Target, a PH domain-containing protein from Bacillus: MKAAESIETFKKWIAEIEESNERLQKKFEAVQKDFLQKNSRKEMLELIANEYAAEERDGFKAHFYYDNLAEEANELEKKYNQELRNYYKKSQYNNYLMNKLKEIIKIY

Starting nanobody, numbered sequentially along its chain: EVQLVESGGGLVQAGGSLRLSCAASGSTFSKSFVGWYRQAPGKQRVVVASITSDGITYYSNSVKGRFTISRDNAKNTVYLQMNSLKPEDTAVYYCWLFSSSGGFYWGQGTQVTVSS

Predicted complex (target, then binder):
């Protein structure tokens, strides 16, 4: 068995794991951008309503179905947190294997 | 290999302000996705605020308008300015960093306690 060939295989595997982490980061950044886009109507309605006379704000928001938009925003936030937990778990698996491979390389 | 060190937590009265800092080492901070999450007793961890590598921010609905995330790439530091604090903001606050070179990291956390 050739230890040098095994070490080179492990170094290659570490590089593949680093590429995986980069893809996970970009995917989660895309999740955040998608969240912000889908939540934009609620955010804009809120901003515009705050410029309205204070006693009329609730009626204005209700006319444009703000309660529905707010419920959607809550569901999007739940999904955002679920996606972060998913990516966090995948990154933890990646880090664990990568760190173990690095320990093995140091021994040899 | 990334280390994250939070600071700035403490006890504050409702309506008060705190600024949390998180210094990162061992990463390409300017290309990282960084943020804050918190965990209240008996609750799941939830994202409070985050900022992408290209500067796009997210805030949870419960803190929007009161909290501001910012980053200083020259100092490898992310900040969370917390204004108008409420008792429900009481939690351990963790910074986190998502980096392609080392994956996902988080610090040991800093306690924020908001008294009524």
């Amino acid at each position: 068995m050739k230890a040098a060939e095994s070490i080179e295989t492990f170094k290659k595997w570490i590089a593949e794991i680093e590429e995986s982490n980069e893809r996970l980061q970009k995917k989660f950044e895309a999740v955040q951008k998608d969240f912000l886009q889908k939540n934009s109507r609620k955010e804009m309605l809120e901003l515009i309503a705050n410029e309205y006379a204070a006693e009329e704000r609730d009626g204005f928001k209700a006319h444009f179905y703000y309660d529905n938009l707010a419920e959607e925003a809550n569901e999007l936030e739940k999904k955002y947190n679920q996606e972060l937990r998913n990516y966090y778990k995948k990154s933890q698996y990646n880090n664990y294997l990568m760190n173990k491979l690095k320990e093995i390389i140091k021994i040899y | 290999e990334v280390q994250l060190v939070e600071s700035g937590g403490g006890l504050v009265q409702a309506g008060g302000s705190l600024r949390l800092s998180c210094a990162a080492s061992g990463s390409t901070f300017s290309k990282s996705f960084v943020g804050w999450y918190r965990q209240a007793p008996g609750k799941q961890r939830v994202v409070v605020a985050s900022i992408t590598s290209d500067g796009i921010t997210y805030y949870s609905n419960s803190v929007k308008g009161r909290f501001t995330i910012s980053r200083d790439n020259a100092k490898n530091t992310v900040y969370l300015q917390m204004n108008s604090l409420k008792p429900e903001d009481t939690a351990v606050y963790y910074c986190w960093l998502f980096s392609s070179s080392g994956g996902f990291y988080w610090g040991q956390g800093t306690q924020v306690t908001v008294s009524s």

All structures and binding effects here are computed, not measured.

## Mutant 1

Q: The starting nanobody is the first reference. Its CDR2 residue Thr52 rests on target Glu29, and Tyr58 on target Gln32, Phe35 and Tyr80. What happens with Thr52 to Ile and Tyr58 to Met?

A: The pair is predicted to weaken binding greatly, and no reliable complex emerges. Flexible methionine may replace the flat ring poorly. The reference stays.

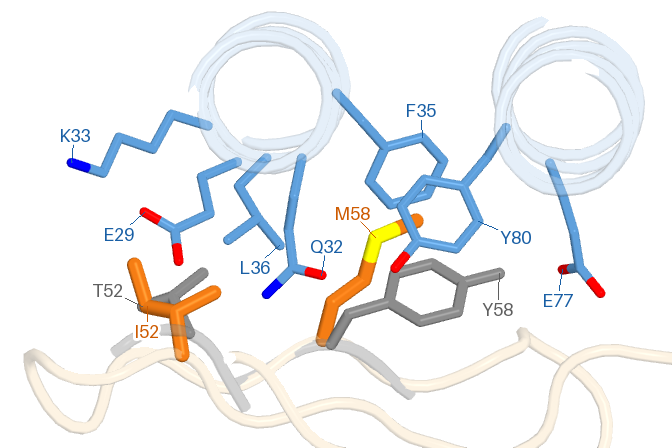
Thr52 to Ile and Tyr58 to Met, overlaid on the reference pose near target Glu29, Gln32 and Tyr80, with old side chains gray, new ones orange and target residues blue. In every panel, a dashed line is a polar contact in that particular model; the text counts only contacts that most of the models share.

## Mutant 2

Q: Ser32 in CDR1 grazes target Gln25. How does Ser32 to Ala fare with Tyr58 to Met?

A: It ranks far worse, with an uncertain placement. Suspicion falls on the shared loss of Tyr58, and neither substitution is kept.

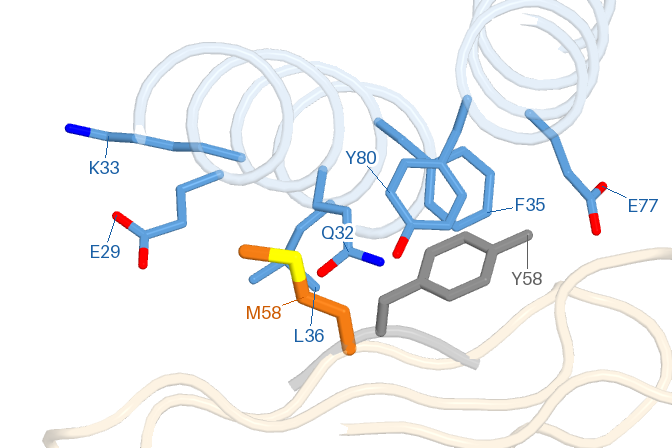
Tyr58 to Met near target Gln32, Phe35 and Tyr80.

## Mutant 3

Q: Thr57 in CDR2 brushes target Gln32 and Leu36, while Phe98 in CDR3 lies against target Leu24, Gln25, Tyr87 and Ser91. What about Thr57 to Ile and Phe98 to His?

A: This is predicted to improve binding and becomes the reference. Ile57 remains peripheral, but His98 contacts target Asn21 and Tyr87 and hydrogen-bonds to Gln25, Tyr87 and Ser91. A ring with polar nitrogens probably suits these neighbors, though it is not tested alone.

Elsewhere, binder Tyr58 gains a hydrogen bond to target Glu77, and binder Phe33 shifts from Glu29 and Gln32 toward Tyr87. Binder Ser100 loses its bond to Gln25, and binder Asp54 approaches the like-charged Glu29.

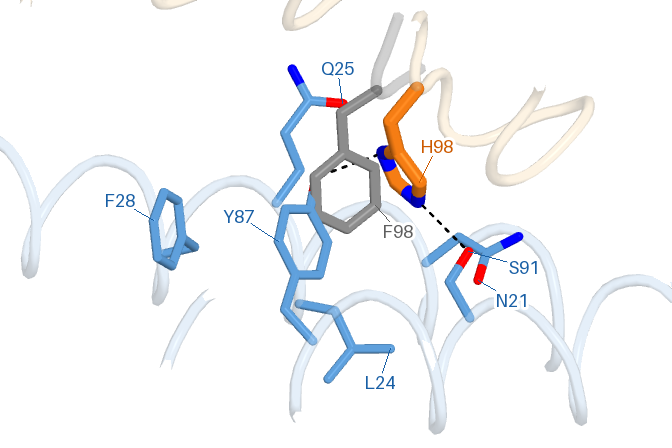
Phe98 to His among target Asn21, Gln25, Tyr87 and Ser91.

## Mutant 4

Q: Tyr58 now engages target Gln32, Glu77 and Tyr80, while Gly103 in CDR3 skims target Asn21, Ser91 and Asn95. What follows from Tyr58 to Ile and Gly103 to Ser?

A: Predicted binding is sharply impaired, so the reference stands. Isoleucine lacks both the ring and the hydroxyl, a plausible cause.

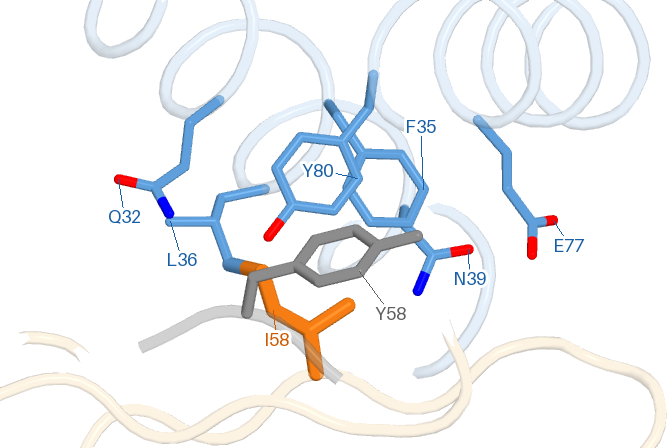
Tyr58 to Ile near target Gln32, Glu77 and Tyr80.

## Mutant 5

Q: In CDR1, Lys31 makes a backbone hydrogen bond with target Gln25, and Phe33 meets target Gln25, Phe28 and Tyr87. Ser53 in CDR2 hydrogen-bonds to target Glu29, and Phe104 in CDR3 covers target Tyr87, Tyr88 and Ser91. What about Lys31 to His, Phe33 to Ile, Ser53 to Lys and Phe104 to Thr?

A: The set is predicted to be strongly deleterious and is dropped. Lysine complements glutamate in charge, but may be too long for serine's close bonding.

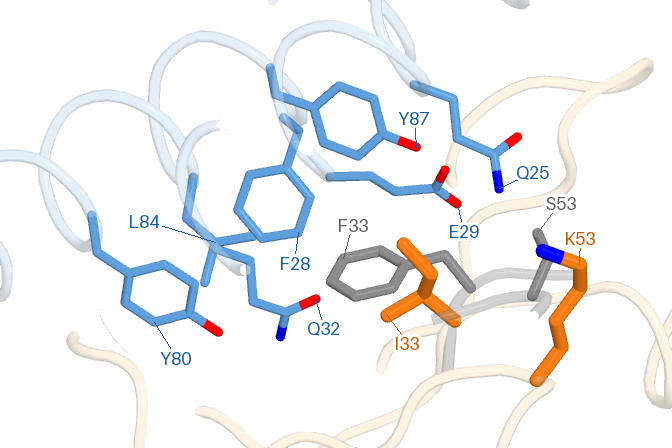
Phe33 to Ile and Ser53 to Lys near target Phe28, Glu29 and Tyr87.

## Mutant 6

Q: Ser53 bonds to target Glu29, whereas Tyr105 in CDR3 has no lasting target contact. How do Ser53 to Leu and Tyr105 to Ile fare?

A: They rank far worse and are discarded. Leucine probably puts a greasy group where the carboxylate favors a hydrogen-bond donor.

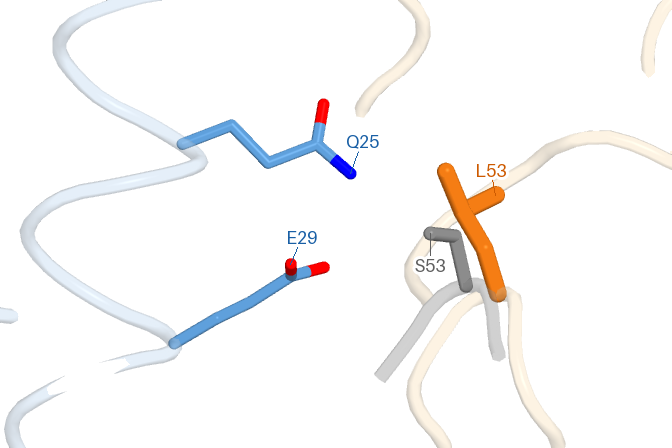
Ser53 to Leu beside target Gln25 and Glu29.

## Mutant 7

Q: Ser100 in CDR3 sits against target Asn21 and Glu22, with a backbone hydrogen bond to Asn21. What if Ser100 to Phe accompanies Phe33 to Ile, beside target Phe28?

A: A large weakening of binding is predicted, and the reference is unchanged. A bulky nonpolar ring may fit badly beside Asn21 and Glu22.

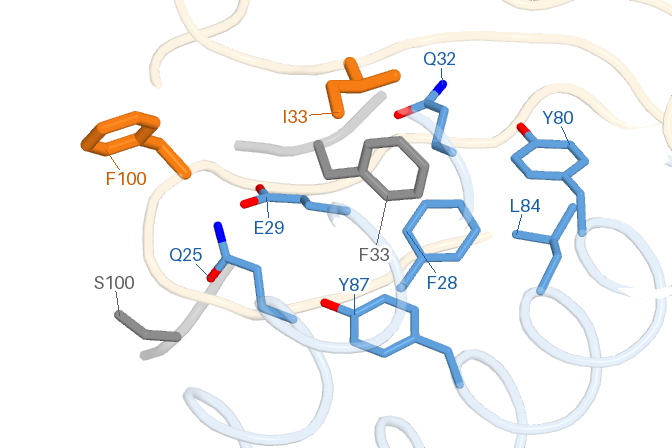
Phe33 to Ile and Ser100 to Phe, with target Gln25, Phe28 and Tyr87.

## Mutant 8

Q: Ser32 and Phe33 border target Gln25, Thr52 touches target Glu29 and Gln32, and Asp54 in CDR2 forms a salt bridge with target Lys33. What comes of Ser32 to Thr, Phe33 to Leu, Thr52 to Leu and Asp54 to Tyr?

A: They are predicted to diminish binding greatly and are dropped. Tyrosine relieves possible repulsion from Glu29 but forfeits the salt bridge, which may matter more.

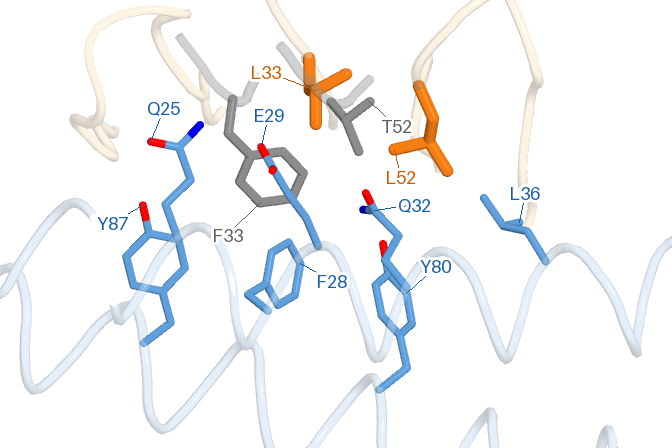
Phe33 to Leu and Thr52 to Leu near target Phe28, Glu29 and Gln32.

## Mutant 9

Q: Thr52 and Tyr58 both touch target Gln32. Ile56 in CDR2 makes a backbone hydrogen bond with it and leans on target Lys33, while Ser99 in CDR3 grazes target Asn21 and Gln25. What about Thr52 to Asn, Ile56 to Gln, Tyr58 to Arg and Ser99 to Thr?

A: This more polar CDR2 ranks far worse and is not retained. It may sacrifice packing against Tyr80 and the hydrocarbon stem of Lys33.

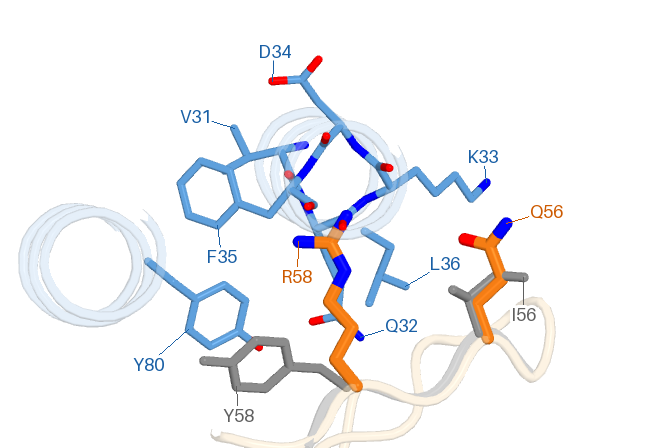
Ile56 to Gln and Tyr58 to Arg, overlaid on the reference pose near target Gln32, Lys33 and Tyr80.

## Mutant 10

Q: Lys31 has a backbone hydrogen bond with target Gln25, which Ser32 only brushes. What do Lys31 to Glu and Ser32 to Gly do?

A: They are predicted to impair binding severely, and the reference holds. These sparse contacts do not explain why.

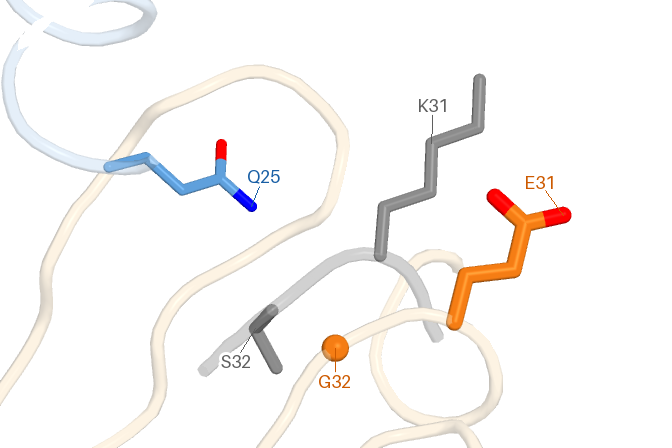
Lys31 to Glu and Ser32 to Gly beside target Gln25.

## Mutant 11

Q: Thr52 lies against target Glu29 and Gln32, and Phe104 against target Tyr87, Tyr88 and Ser91. How does Thr52 to Leu fare with Phe104 to Leu?

A: The pair ranks far worse and is set aside. Leucine's shape may fit either site poorly, but no dependable structure shows which.

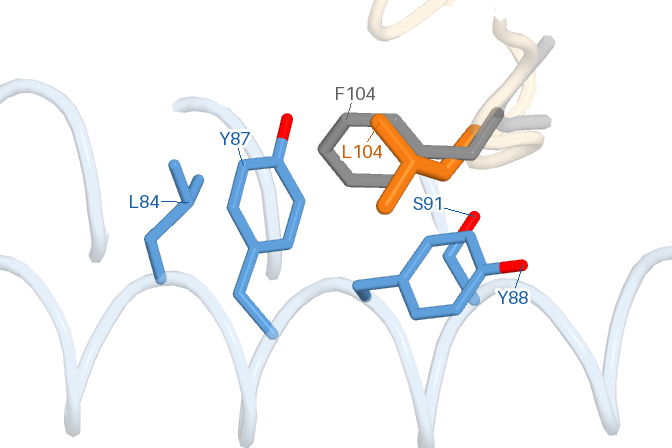
Phe104 to Leu, overlaid on the reference pose near target Tyr87, Tyr88 and Ser91.

## Mutant 12

Q: Phe33 contacts target Gln25, Phe28 and Tyr87, and His98 hydrogen-bonds to target Gln25, Tyr87 and Ser91. What about Phe33 to Asn and His98 to Phe?

A: A strongly deleterious effect is predicted, leaving the reference in place. The starting phenylalanine cannot make histidine's side-chain bonds, and asparagine probably suits Phe28 poorly.

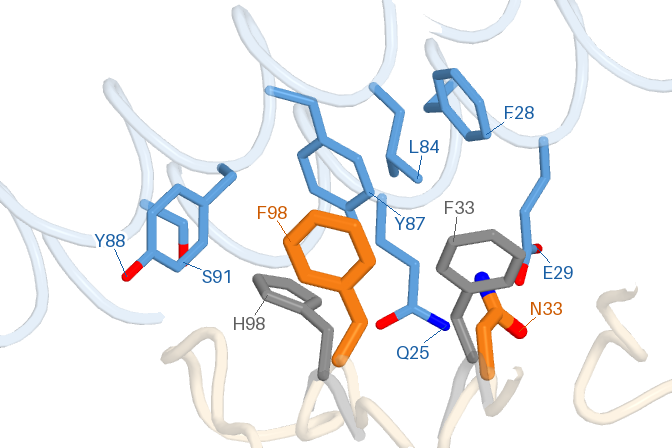
Phe33 to Asn and His98 to Phe, overlaid on the reference pose near target Gln25, Phe28 and Ser91.

## Mutant 13

Q: Phe33 meets target Phe28, and Gly103 lightly touches target Asn21, Ser91 and Asn95. What follows from Phe33 to Leu and Gly103 to Asp?

A: Binding is predicted to weaken markedly, so neither is kept. Position 103 may need glycine's backbone freedom, which would also fit mutant 4.

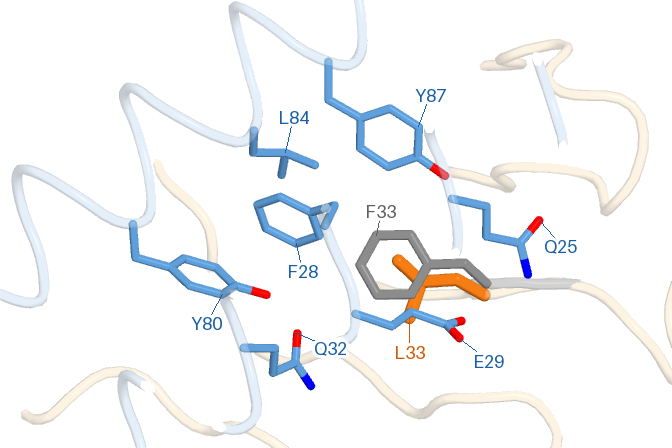
Phe33 to Leu near target Gln25, Phe28 and Tyr87.

## Mutant 14

Q: Phe33 adjoins target Phe28, Thr52 and Ser53 contact target Glu29, and Gly102 in CDR3 skims target Asn95 and Met98. What about Phe33 to Ile, Thr52 to Asn, Ser53 to Tyr and Gly102 to Thr?

A: The combination ranks far worse and is dropped. Tyrosine retains a hydroxyl at 53, but may hold it too far out for Glu29.

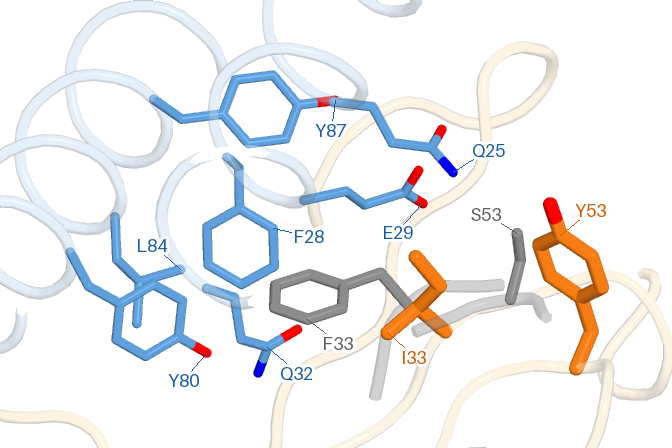
Phe33 to Ile and Ser53 to Tyr near target Gln25, Phe28 and Glu29.

## Mutant 15

Q: Phe33 touches target Phe28, Ile56 touches target Lys33, and His98 and Ser100 both reach target Asn21. How do Phe33 to Asn, Ile56 to Thr, His98 to Ile and Ser100 to Gly fare?

A: Together they are predicted to diminish binding sharply, and none is retained. Lost histidine bonds and reduced nonpolar packing could both contribute.

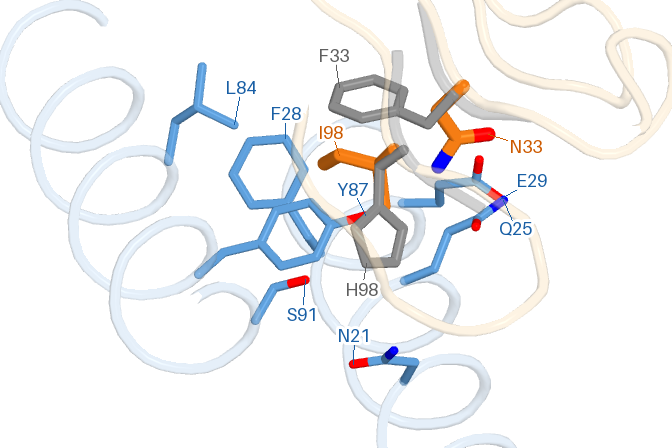
Phe33 to Asn and His98 to Ile, overlaid on the reference pose near target Asn21, Phe28 and Tyr87.

## Mutant 16

Q: Thr52 rests on target Glu29 and Gln32, while His98 bonds to target Gln25, Tyr87 and Ser91. What happens with Thr52 to Leu and His98 to Leu?

A: This ranks far worse than the reference, which stays. Leucine at 98 probably leaves polar partners unsatisfied, though Leu52 also appears in low-ranking mutants 8 and 11.

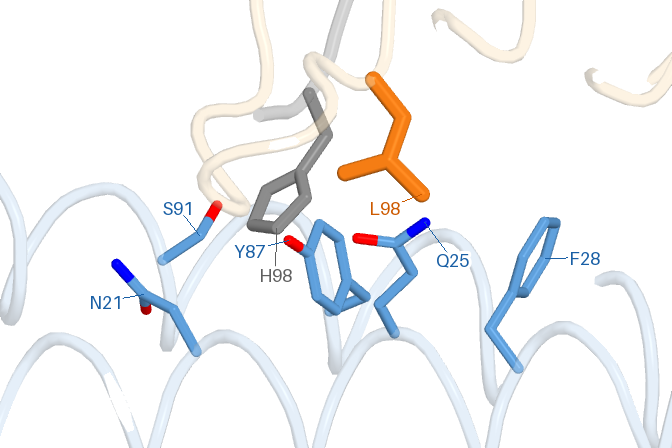
His98 to Leu among target Gln25, Tyr87 and Ser91.

## Mutant 17

Q: Ser50 in CDR2 hydrogen-bonds to target Gln32 and Tyr80, both also touched by Tyr58. What about Ser50 to His and Tyr58 to Val?

A: Much weaker binding is predicted, and the pair is discarded. Histidine may crowd the site, while valine probably cannot span it from Gln32 to Glu77.

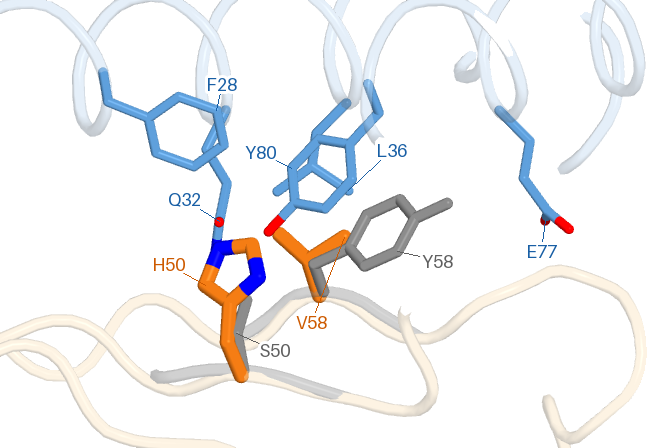
Ser50 to His and Tyr58 to Val, overlaid on the reference pose near target Gln32, Glu77 and Tyr80.

## Mutant 18

Q: Phe33 meets target Gln25, Phe28 and Tyr87, and Thr52 meets target Glu29 and Gln32. Gly102 grazes target Asn95 and Met98, and Phe104 covers target Tyr87, Tyr88 and Ser91. What comes of Phe33 to Val, Thr52 to Ile, Gly102 to Tyr and Phe104 to Gly?

A: The set is predicted to boost binding and becomes the reference. Val33 keeps the old contacts and adds Glu29, while Ile52 extends to target Phe28 and Lys33. Tyr102 makes a backbone hydrogen bond with Asn95, and Gly104 bonds backbone to backbone with Ser91.

Binder Tyr37 and Trp96 now contact Tyr88, and binder Ser50 adds a backbone bond with Gln32 but loses its bond to target Tyr80. Binder Val47 loses Tyr80 and Asn81.

Smaller residues at 33 and 104 may let the surfaces settle closer. No substitution earns sole credit, and Ile52 also appeared in low-ranking mutant 1, so context probably matters.

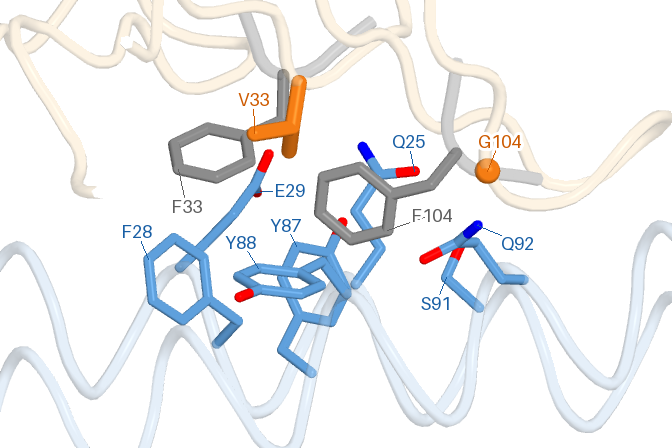
Phe33 to Val and Phe104 to Gly near target Phe28, Tyr87, Tyr88 and Ser91.

## Mutant 19

Q: Ser32 brushes target Gln25, Ser53 bonds to target Glu29, Ser100 contacts target Asn21 and Glu22, and Gly104 bonds to target Ser91. What about Ser32 to Arg, Ser53 to Gly, Ser100 to Gln and Gly104 to Tyr?

A: They rank far worse, with no trustworthy placement, and are dropped. Glycine removes the hydroxyl facing Glu29, and a ring at 104 may obstruct the new backbone pairing.

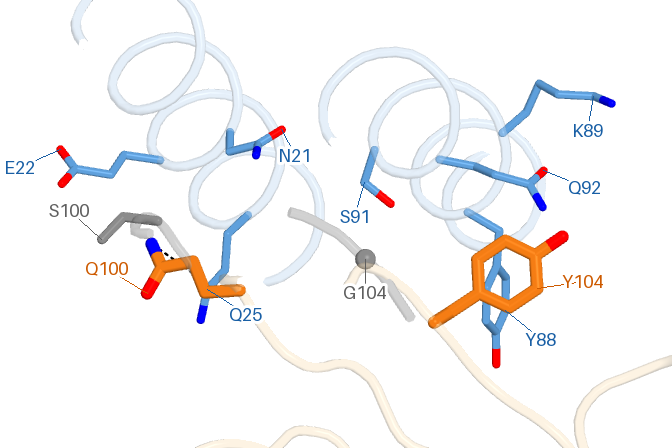
Ser100 to Gln and Gly104 to Tyr near target Asn21, Glu22 and Ser91.

## What the predictions favor

Mutant 18, which includes the substitutions of mutant 3, is the best design. It ranks far better than the start, and its predicted interface is moderately confident.

Final nanobody: EVQLVESGGGLVQAGGSLRLSCAASGSTFSKSVVGWYRQAPGKQRVVVASIISDGIIYYSNSVKGRFTISRDNAKNTVYLQMNSLKPEDTAVYYCWLHSSSYGGYWGQGTQVTVSS

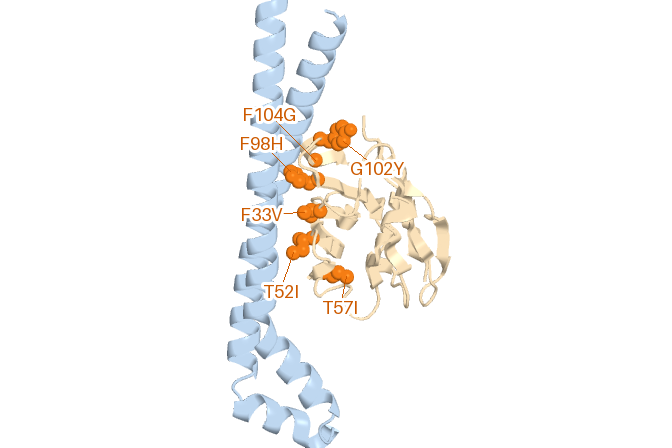
The final complex, with the target pale blue, the binder pale orange and side chains that differ from the start as orange spheres.

Because substitutions always came in groups, each preference is an inference. Along the helical stretch from target Gln25 to Lys33, the predictions favor branched nonpolar side chains, specifically binder Val33 and Ile52 together against Phe28, with Ile56 on Lys33. They also favor small hydroxyl-bearing residues, Ser50 for target Gln32 and Ser53 for target Glu29, and acidic Asp54 for Lys33. Binder Tyr58 supplies a ring for target Phe35 and Tyr80 and a hydroxyl for Glu77.

In CDR3, they favor a polar ring, His98, among target Asn21, Gln25, Tyr87 and Ser91, and a small Ser100 beside Asn21. Tyr102 and Gly104 contribute through backbone bonds with target Asn95 and Ser91, while binder Tyr37, Trp96 and Trp106 surround target Tyr88.

The changes to avoid are replacing Tyr58 or Ser53, making position 98 nonpolar, putting leucine at 33 or 52, and altering Ser32 or Gly103 despite their light contacts. Every mutant that did any of these ranks far worse.